Our starting design is a nanobody that sits across a strand and the neighboring helices of its target, the addiction module toxin RelE from Alphaproteobacteria.

Here is the target: MDKAPVHTVVATLAFQKRAKALGVSEAELNAIYDLYQSNPGFGKVEPRTGGLRKGRVAKAATGKSGGYRVFSFFADAANPVFLLWMIDKTDDDSLTGEQKNAFKAALAKLKKELRK

And here is the nanobody: QVQLQESGGGLVQAGGSLRLSCAASGGTSSIRTMGWFRQAPGKEREFVAASYKLLELLYYADSVRGRFTISRDNAKNTVYLEMNSLKPEDTAVYYCAAELSRKFLFGTEEEYDFWGQGTQVTVSS

Co-folded model of the target and the binder:
């Protein structure tokens, strides 16, 4: 059965490895992809990152507090949304300054490729 | 000229796992994207997964996301497809493909310049 058109979601290897390290289940991972497929601009732009968005995603467990933070980039509707990183809220709620600088550099490279 | 050789296909029961490999040779430094496609009897060839050199971007068809993992060993010029939780619907000939293009054209068969000969994967119920 064909699905309605959805937005293209692309992940980095870093995102995939991080999700595995955090114990993100197959069901949780599919839910994250479904969210960004339907809402590629999900989350708020982090300052000084060149457009990195932080999105809050609940863990699957019933009645559990906490959640994940998914870091993404979405330039416009003509381009995919890119999943770049994630963190567990219980460990940290945001990126370090060094991480922000690294993502700014990665986004600069990505933006250059998108303009081609 | 780039040449691609798949291996690792076979027969496996539903719920099982299999790892495919694709070794690239000849002119491999120009490869930007390596990917996997599959074709079941009587059906059109369909996209499975791709690994893009830039930022190690990964893209998966919806039907395999969460079950399949693509990875790449640049030192060996080899791409892998780890297939878990296999279903009878995954039965197909799996083809490795390589793209030298400069564009992000995820899942577009027409943009792949070189193709392997395919490896059969059969998932029994």
């Amino acid at each position: 059965m064909d699905k309605a058109p959805v937005h293209t979601v692309v992940a980095t290897l870093a995102f995939q490895k991080r999700a595995k390290a955090l114990g993100v289940s197959e069901a949780e991972l599919n839910a994250i992809y479904d969210l960004y497929q339907s809402n590629p601009g999900f989350g708020k732009v982090e300052p000084r990152t060149g457009g990195l968005r932080k999105g809050r995603v609940a863990k699957a467990a019933t009645g559990k507090s906490g959640g994940y933070r998914v870091f993404s980039f979405f330039a416009d509707a003509a381009n995919p949304v890119f999943l770049l990183w994630m963190i567990d809220k219980t460990d940290d709620d945001s990126l370090t300054g060094e991480q922000k600088n690294a993502f700014k550099a990665a986004l600069a490279k990505l933006k250059k490729e998108l303009r081609k | 000229q780039v040449q691609l050789q798949e291996s690792g296909g076979g027969l496996v029961q539903a719920g099982g796992s299999l790892r495919l490999s694709c070794a690239a040779s000849g002119g491999t430094s120009s490869i930007r994207t390596m990917g996997w496609f599959r074709q079941a009897p009587g059906k059109e060839r369909e996209f499975v997964a791709a690994s893009y050199k830039l930022l190690e971007l990964l893209y998966y068809a919806d039907s395999v996301r969460g079950r399949f993992t693509i990875s790449r060993d640049n030192a060996k010029n080899t791409v892998y497809l780890e297939m878990n939780s296999l279903k009878p619907e995954d039965t197909a000939v799996y083809y490795c493909a390589a793209e030298l293009s400069r564009k992000f054209l995820f899942g577009t068969e027409e943009e792949y310049d070189f193709w392997g000969q395919g490896t059969q994967v059969t998932v029994s119920s």

Every structure and binding effect we discuss is a computed prediction, not a measurement. Numbering is sequential along each chain, and mutations are always in the binder.

Look first at the binder's CDR2 loop. Its Glu56 and Leu58 make backbone-to-backbone hydrogen bonds with the target's Leu13 and Ala11, while its Leu57 rests on the target's Val10, Thr12 and Phe82. From CDR3, Phe104 leans against a target helix at Glu113 and Leu114. The framework joins in too, with Arg65 forming a salt bridge to the target's Asp34.

## Positions 54 and 57

We begin with Leu54 to Pro and Leu57 to Arg. Leu54 touches the target's Glu113, and Leu57 covers the patch around the target's Phe82. The pair is predicted to weaken binding sharply, and no reliable pose emerges. Proline may distort the loop, and arginine brings charge onto a largely nonpolar surface.

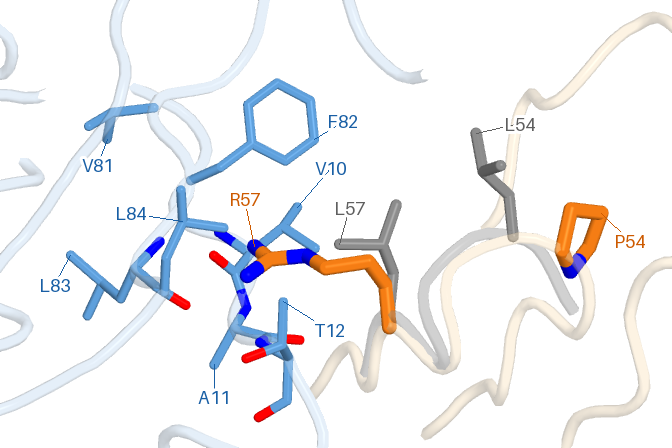
Leu57 to Arg and Leu54 to Pro, overlaid on the earlier pose near target Val10, Thr12 and Phe82, with old side chains gray, new ones orange and target residues blue. Each close-up shows one of several predicted models, with close polar atoms joined by dashes; the text goes by what most predictions agree on, which may be fewer bonds.

## Positions 57 and 106

Now take Leu57 to Ile and Phe106 to Leu. Both original residues touch the target's Val10, and Phe106 also meets its Pro80. Predicted binding weakens greatly, leaving the binder's placement uncertain. Both replacements are hydrophobic, so shape may matter here as well as oiliness.

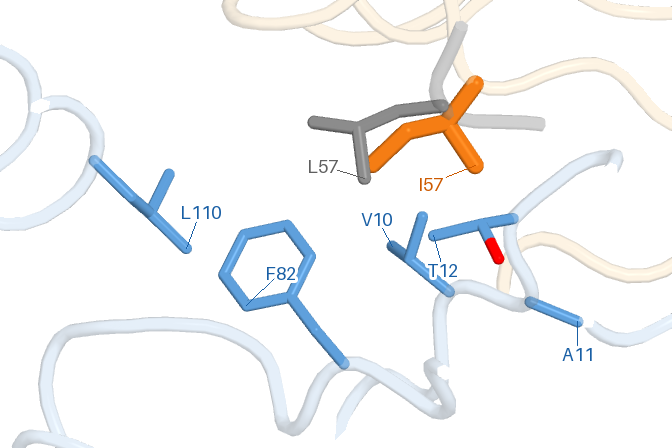
Leu57 to Ile, beside target Val10, Thr12 and Phe82.

## Positions 53 and 56

Next come Lys53 to Glu and Glu56 to Asp. Lys53 has no lasting contact, while Glu56 lies against the target's Leu13. Predicted binding is essentially unchanged, so we keep the starting design. Glu53 stays free, and Asp56 preserves both the packing and the backbone hydrogen bond, which probably explains the tie.

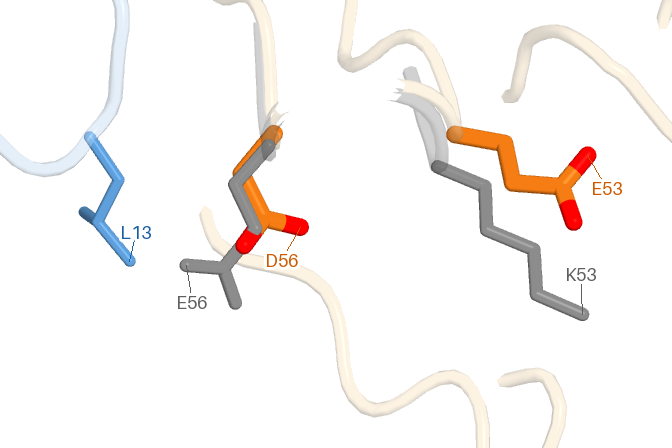
Glu56 to Asp and Lys53 to Glu, with target Leu13.

## Positions 58 and 104

What about Leu58 to Lys with Phe104 to Leu? Leu58 nestles against the target's Thr12, Leu13 and Gln16, and Phe104 against its Glu113 and Leu114. This design is predicted to weaken binding severely. Without a trustworthy pose, we can only suspect the cost of burying lysine or losing the ring.

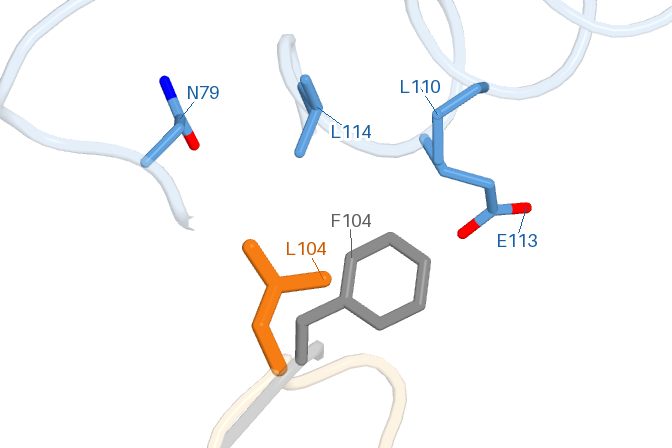
Phe104 to Leu, overlaid on the earlier pose near target Leu110, Glu113 and Leu114.

## Positions 32 and 55

Here we mutate Arg32 to Tyr and Leu55 to Gln. Arg32 forms a salt bridge with the target's Glu113, and Leu55 rests on its Ala106 and Leu110. The prediction is much weaker binding, with no settled arrangement. Tyrosine cannot supply the charge, and glutamine may be too polar for that helix face.

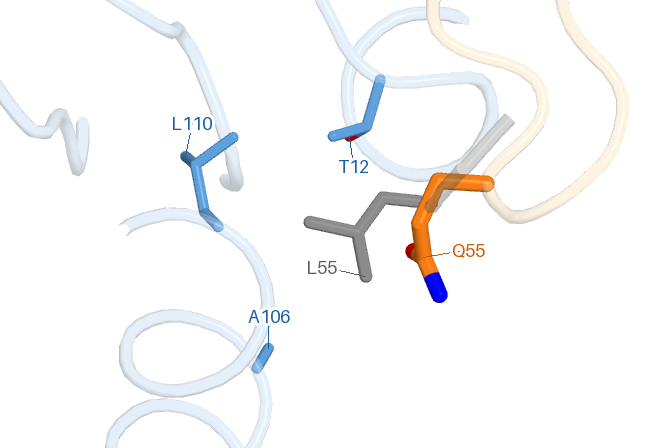
Leu55 to Gln, overlaid on the earlier pose near target Ala106 and Leu110.

## Positions 55 and 56

Consider Leu55 to Phe with Glu56 to Asp, changing the residues that touch the target's Leu110 and Leu13. Together they are predicted to weaken binding greatly, and there is no dependable structure to say why. Asp56 was tolerated alongside Glu53, so the trouble may be the ring in this particular loop, or the combination.

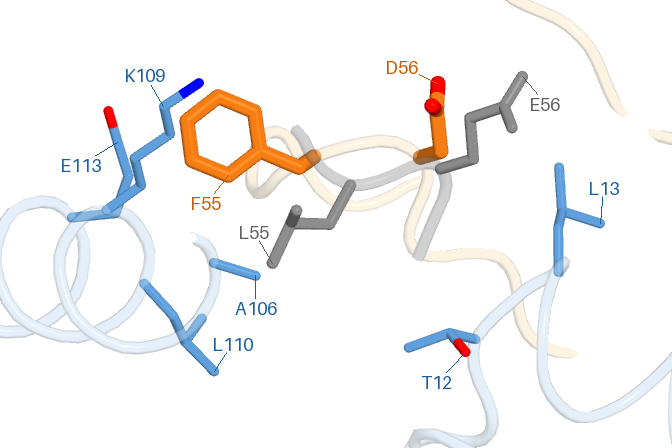
Leu55 to Phe and Glu56 to Asp, near target Leu13, Ala106 and Leu110.

## Positions 56 and 104

This design pairs Glu56 to Tyr with Phe104 to Tyr. Glu56 contacts the target's Leu13, and Phe104 its Glu113 and Leu114. Modelled binding weakens steeply, and the pose is unresolved. Perhaps position 56 cannot accommodate the bulk, or the added hydroxyl at 104 lacks a partner.

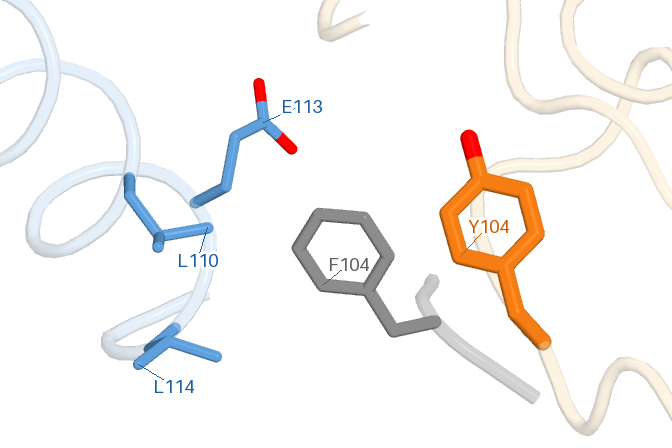
Phe104 to Tyr, overlaid on the earlier pose near target Glu113 and Leu114.

## Positions 58 and 104 again

We return to the residues lying on the target's Gln16 and Leu114, with Leu58 to Met and Phe104 to Asn. The expected effect is far weaker binding, with no clear docking. Small, polar asparagine is probably a poor substitute for the ring, though flexible methionine may contribute.

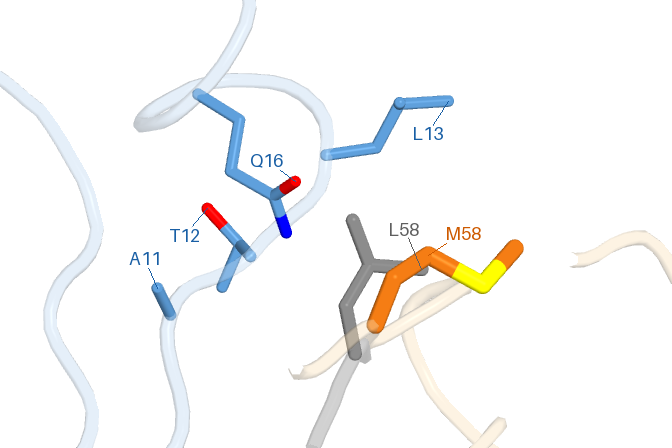
Leu58 to Met, beside target Ala11, Leu13 and Gln16.

## Positions 102 and 104

Within CDR3, we try Arg102 to Lys and Phe104 to Gln. Arg102 only grazes the target's Glu113, whereas Phe104 presses against it. These mutations are predicted to weaken binding markedly. The new contacts cannot be placed, but losing Phe104 is again a plausible cause.

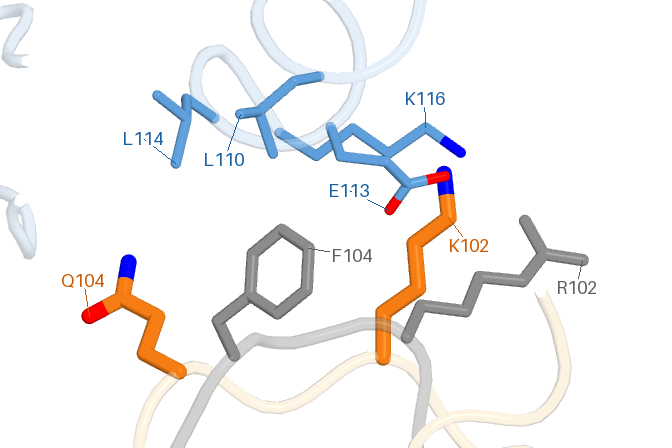
Phe104 to Gln and Arg102 to Lys, overlaid on the earlier pose near target Glu113, Leu114 and Lys116.

## Positions 54 and 105

Now we have Leu54 to Glu and Leu105 to Lys. Leu54 touches the target's Glu113, and Leu105 has no regular partner. The pair is predicted to strengthen binding greatly, and becomes the best design so far.

Glu54 still lies against the target's Glu113, despite their like charges, and Lys105 makes no stable contact. The binder's Leu55 trades target Ala106 for Lys109, and its Leu58 loses target Thr12. These contacts do not readily explain the gain. Replacing leucines with water-loving residues might favor a suitable loop shape, but we cannot credit either mutation alone.

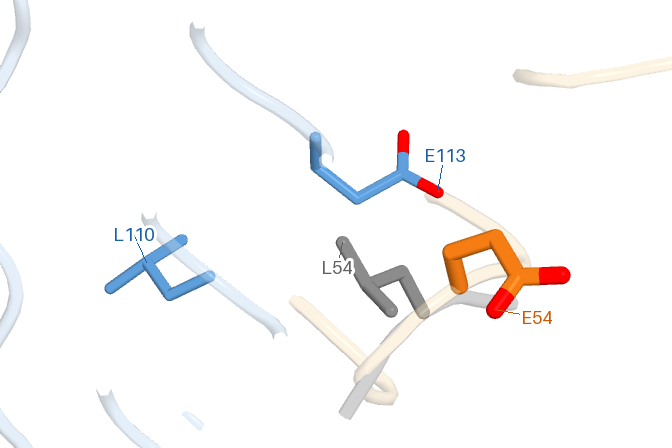
Leu54 to Glu, near target Leu110 and Glu113.

## Positions 52 and 55

Onto that design go Tyr52 to Arg and Leu55 to Phe. Tyr52 hydrogen-bonds to the target's Glu113, and Leu55 now meets its Lys109, Leu110 and Glu113. Predicted binding strengthens, and we carry both forward.

Phe55 keeps the same partners, while Arg52 finds no consistent one. The binder's Phe104 gains target Phe82, and its Glu54 stops packing against target Glu113. A ring at 55 may cover the helix more fully. But remember that Phe55 accompanied a large loss earlier, so its effect probably depends on its neighbors.

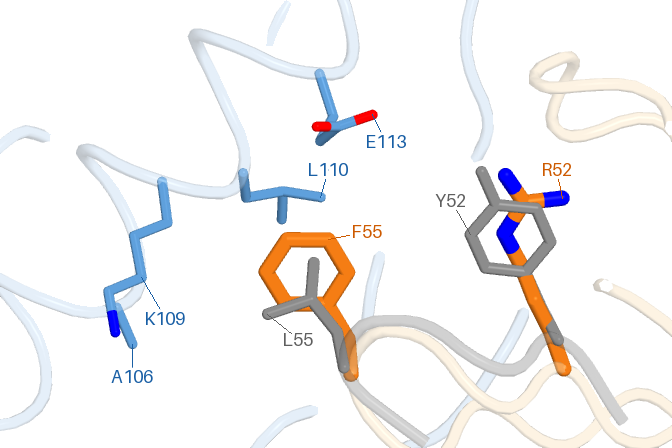
Leu55 to Phe and Tyr52 to Arg, near target Lys109, Leu110 and Glu113.

## Positions 34 and 99

Met34 to Val and Glu99 to Ser change two residues with no sustained target contact. This design is predicted to strengthen binding, making it the best design so far. Neither new residue engages the target, but the binder's Arg52 now forms a salt bridge with target Glu113. The effect seems indirect, perhaps through repositioned loops or the removal of a negative charge.

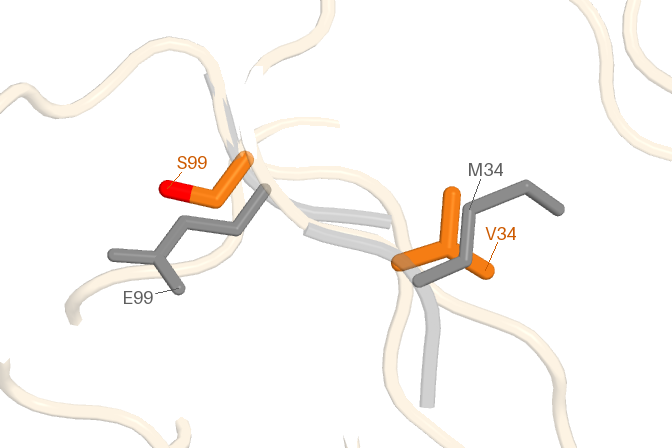
Met34 to Val and Glu99 to Ser, with no target residue near enough to draw.

## Positions 102 and 106

Next, Arg102 to Val and Phe106 to Tyr. By now Arg102 makes a salt bridge with the target's Glu113 and lies against its like-charged Lys116, while Phe106 touches target Val10. Computed binding weakens greatly. Val102 loses hold of the target, Tyr106 keeps its contact, and the binder's Tyr59 slips off target Val9. The missing salt bridge is a likely cause, though the new hydroxyl could matter too.

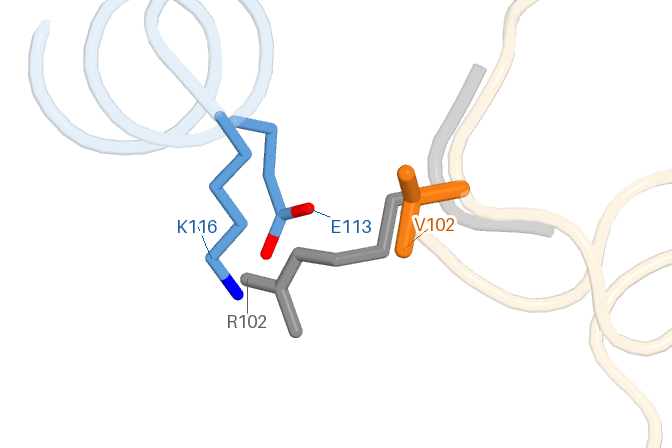
Arg102 to Val, near target Glu113 and Lys116.

## Positions 56 and 102

Suppose we combine Glu56 to Gly and Arg102 to Lys, at the contacts with the target's Leu13 and Glu113. Binding is predicted to weaken drastically, and no convincing complex forms. Glycine may loosen the paired backbone, while lysine keeps arginine's charge without its reach or hydrogen-bonding geometry.

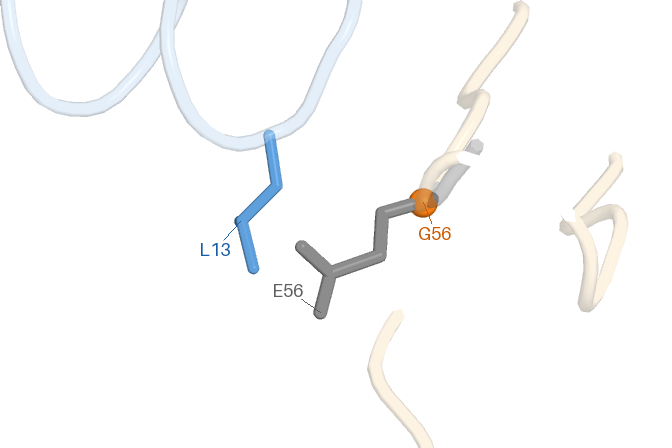
Glu56 to Gly, beside target Leu13.

## Positions 58 and 106

Here are Leu58 to Met and Phe106 to Val. Leu58 sits against the target's Leu13 and Gln16, and Phe106 against its Val10. We get much weaker predicted binding and an uncertain pose. Once more, hydrophobic replacements may lack the necessary shape.

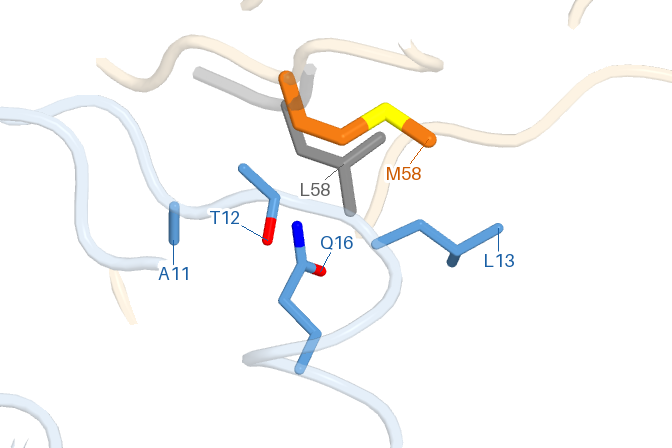
Leu58 to Met, near target Leu13 and Gln16.

## Positions 102 and 104 again

Take Arg102 to Phe with Phe104 to Gly. Arg102 pairs with the target's Glu113, and Phe104 now sits among its Pro80, Phe82, Leu110, Glu113 and Leu114. The mutations are predicted to weaken binding severely. No firm structure results, but glycine would presumably leave that hollow empty, and Phe102 cannot form a salt bridge.

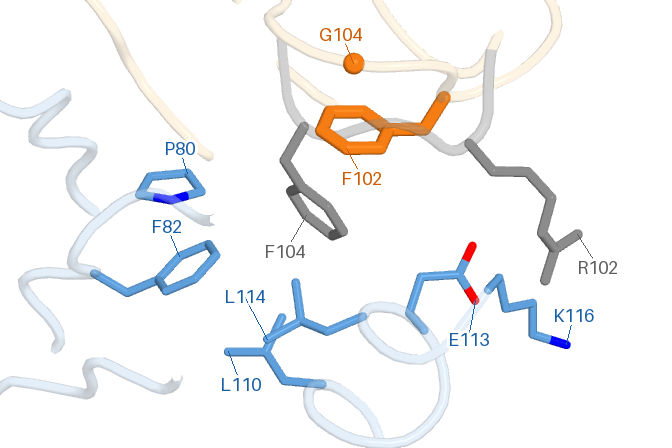
Phe104 to Gly and Arg102 to Phe, overlaid on the earlier pose near target Phe82, Glu113 and Leu114.

## Positions 58 and 59

Back in CDR2, we make Leu58 to Asn and Tyr59 to Pro. Leu58 hydrogen-bonds to the target's Ala11, and Tyr59 lies along its Thr8, Val9 and Val10. Predicted binding weakens sharply, with the placement left in doubt. Proline may disturb the backbone pairing, and both mutations remove nonpolar surface.

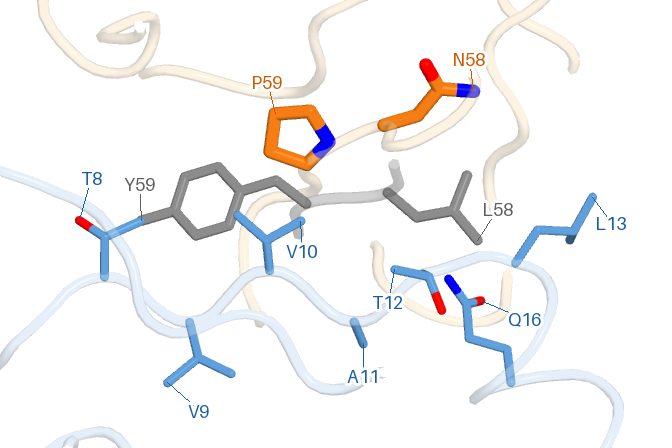
Leu58 to Asn and Tyr59 to Pro, along target Thr8 through Leu13 and Gln16.

## Positions 58 and 102

Now consider Leu58 to Asp and Arg102 to Lys. Leu58 touches the target's Leu13 and Gln16, and Arg102 its Glu113 and Lys116. This pair is predicted to weaken binding greatly, and yields no reliable contacts. A charge beside the target's Leu13 is probably costly, and lysine may add to the loss.

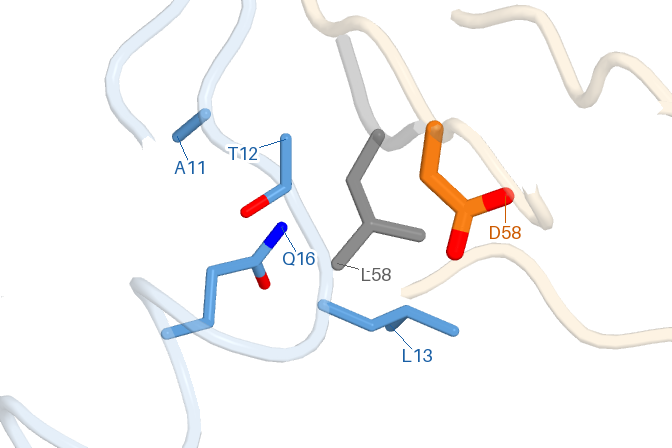
Leu58 to Asp, beside target Ala11, Leu13 and Gln16.

## What this target wants

The best design overall carries Met34 to Val, Tyr52 to Arg, Leu54 to Glu, Leu55 to Phe, Glu99 to Ser and Leu105 to Lys. Together they are predicted to strengthen binding greatly over the start, with a confidently modelled interface.

Here is its sequence: QVQLQESGGGLVQAGGSLRLSCAASGGTSSIRTVGWFRQAPGKEREFVAASRKEFELLYYADSVRGRFTISRDNAKNTVYLEMNSLKPEDTAVYYCAASLSRKFKFGTEEEYDFWGQGTQVTVSS

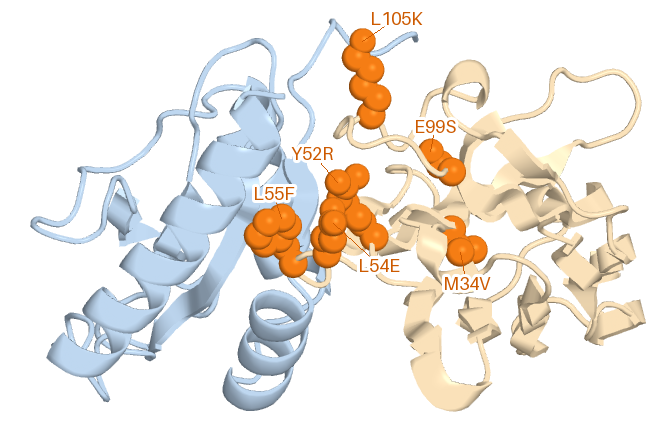
The whole final complex, with the target pale blue, the binder pale orange and the mutated side chains as orange spheres.

The predictions favor a CDR2 whose backbone pairs with the target's Ala11 and Leu13, with an acidic residue at 56, leucines at 57 and 58, and tyrosine at 59. They favor phenylalanines at binder positions 104 and 106, one in the hollow by target Phe82 and Leu114, the other on target Val10. Binder position 55 suits a hydrophobic side chain against target Leu110, with phenylalanine depending on context.

Around that core, the binder's Arg52 and Arg102 pair with target Glu113, while its Tyr60, Asp62 and Arg65 supply polar contacts that these designs leave untested.

The predictions argue against prolines in CDR2, charged or polar residues at 57 and 58, and even conservative replacements for Leu57, Leu58, Arg102, Phe104 or Phe106. Because the mutations come in pairs, each individual preference is an inference. The overall pattern favors preserving the closely fitted core and varying the residues around and behind it.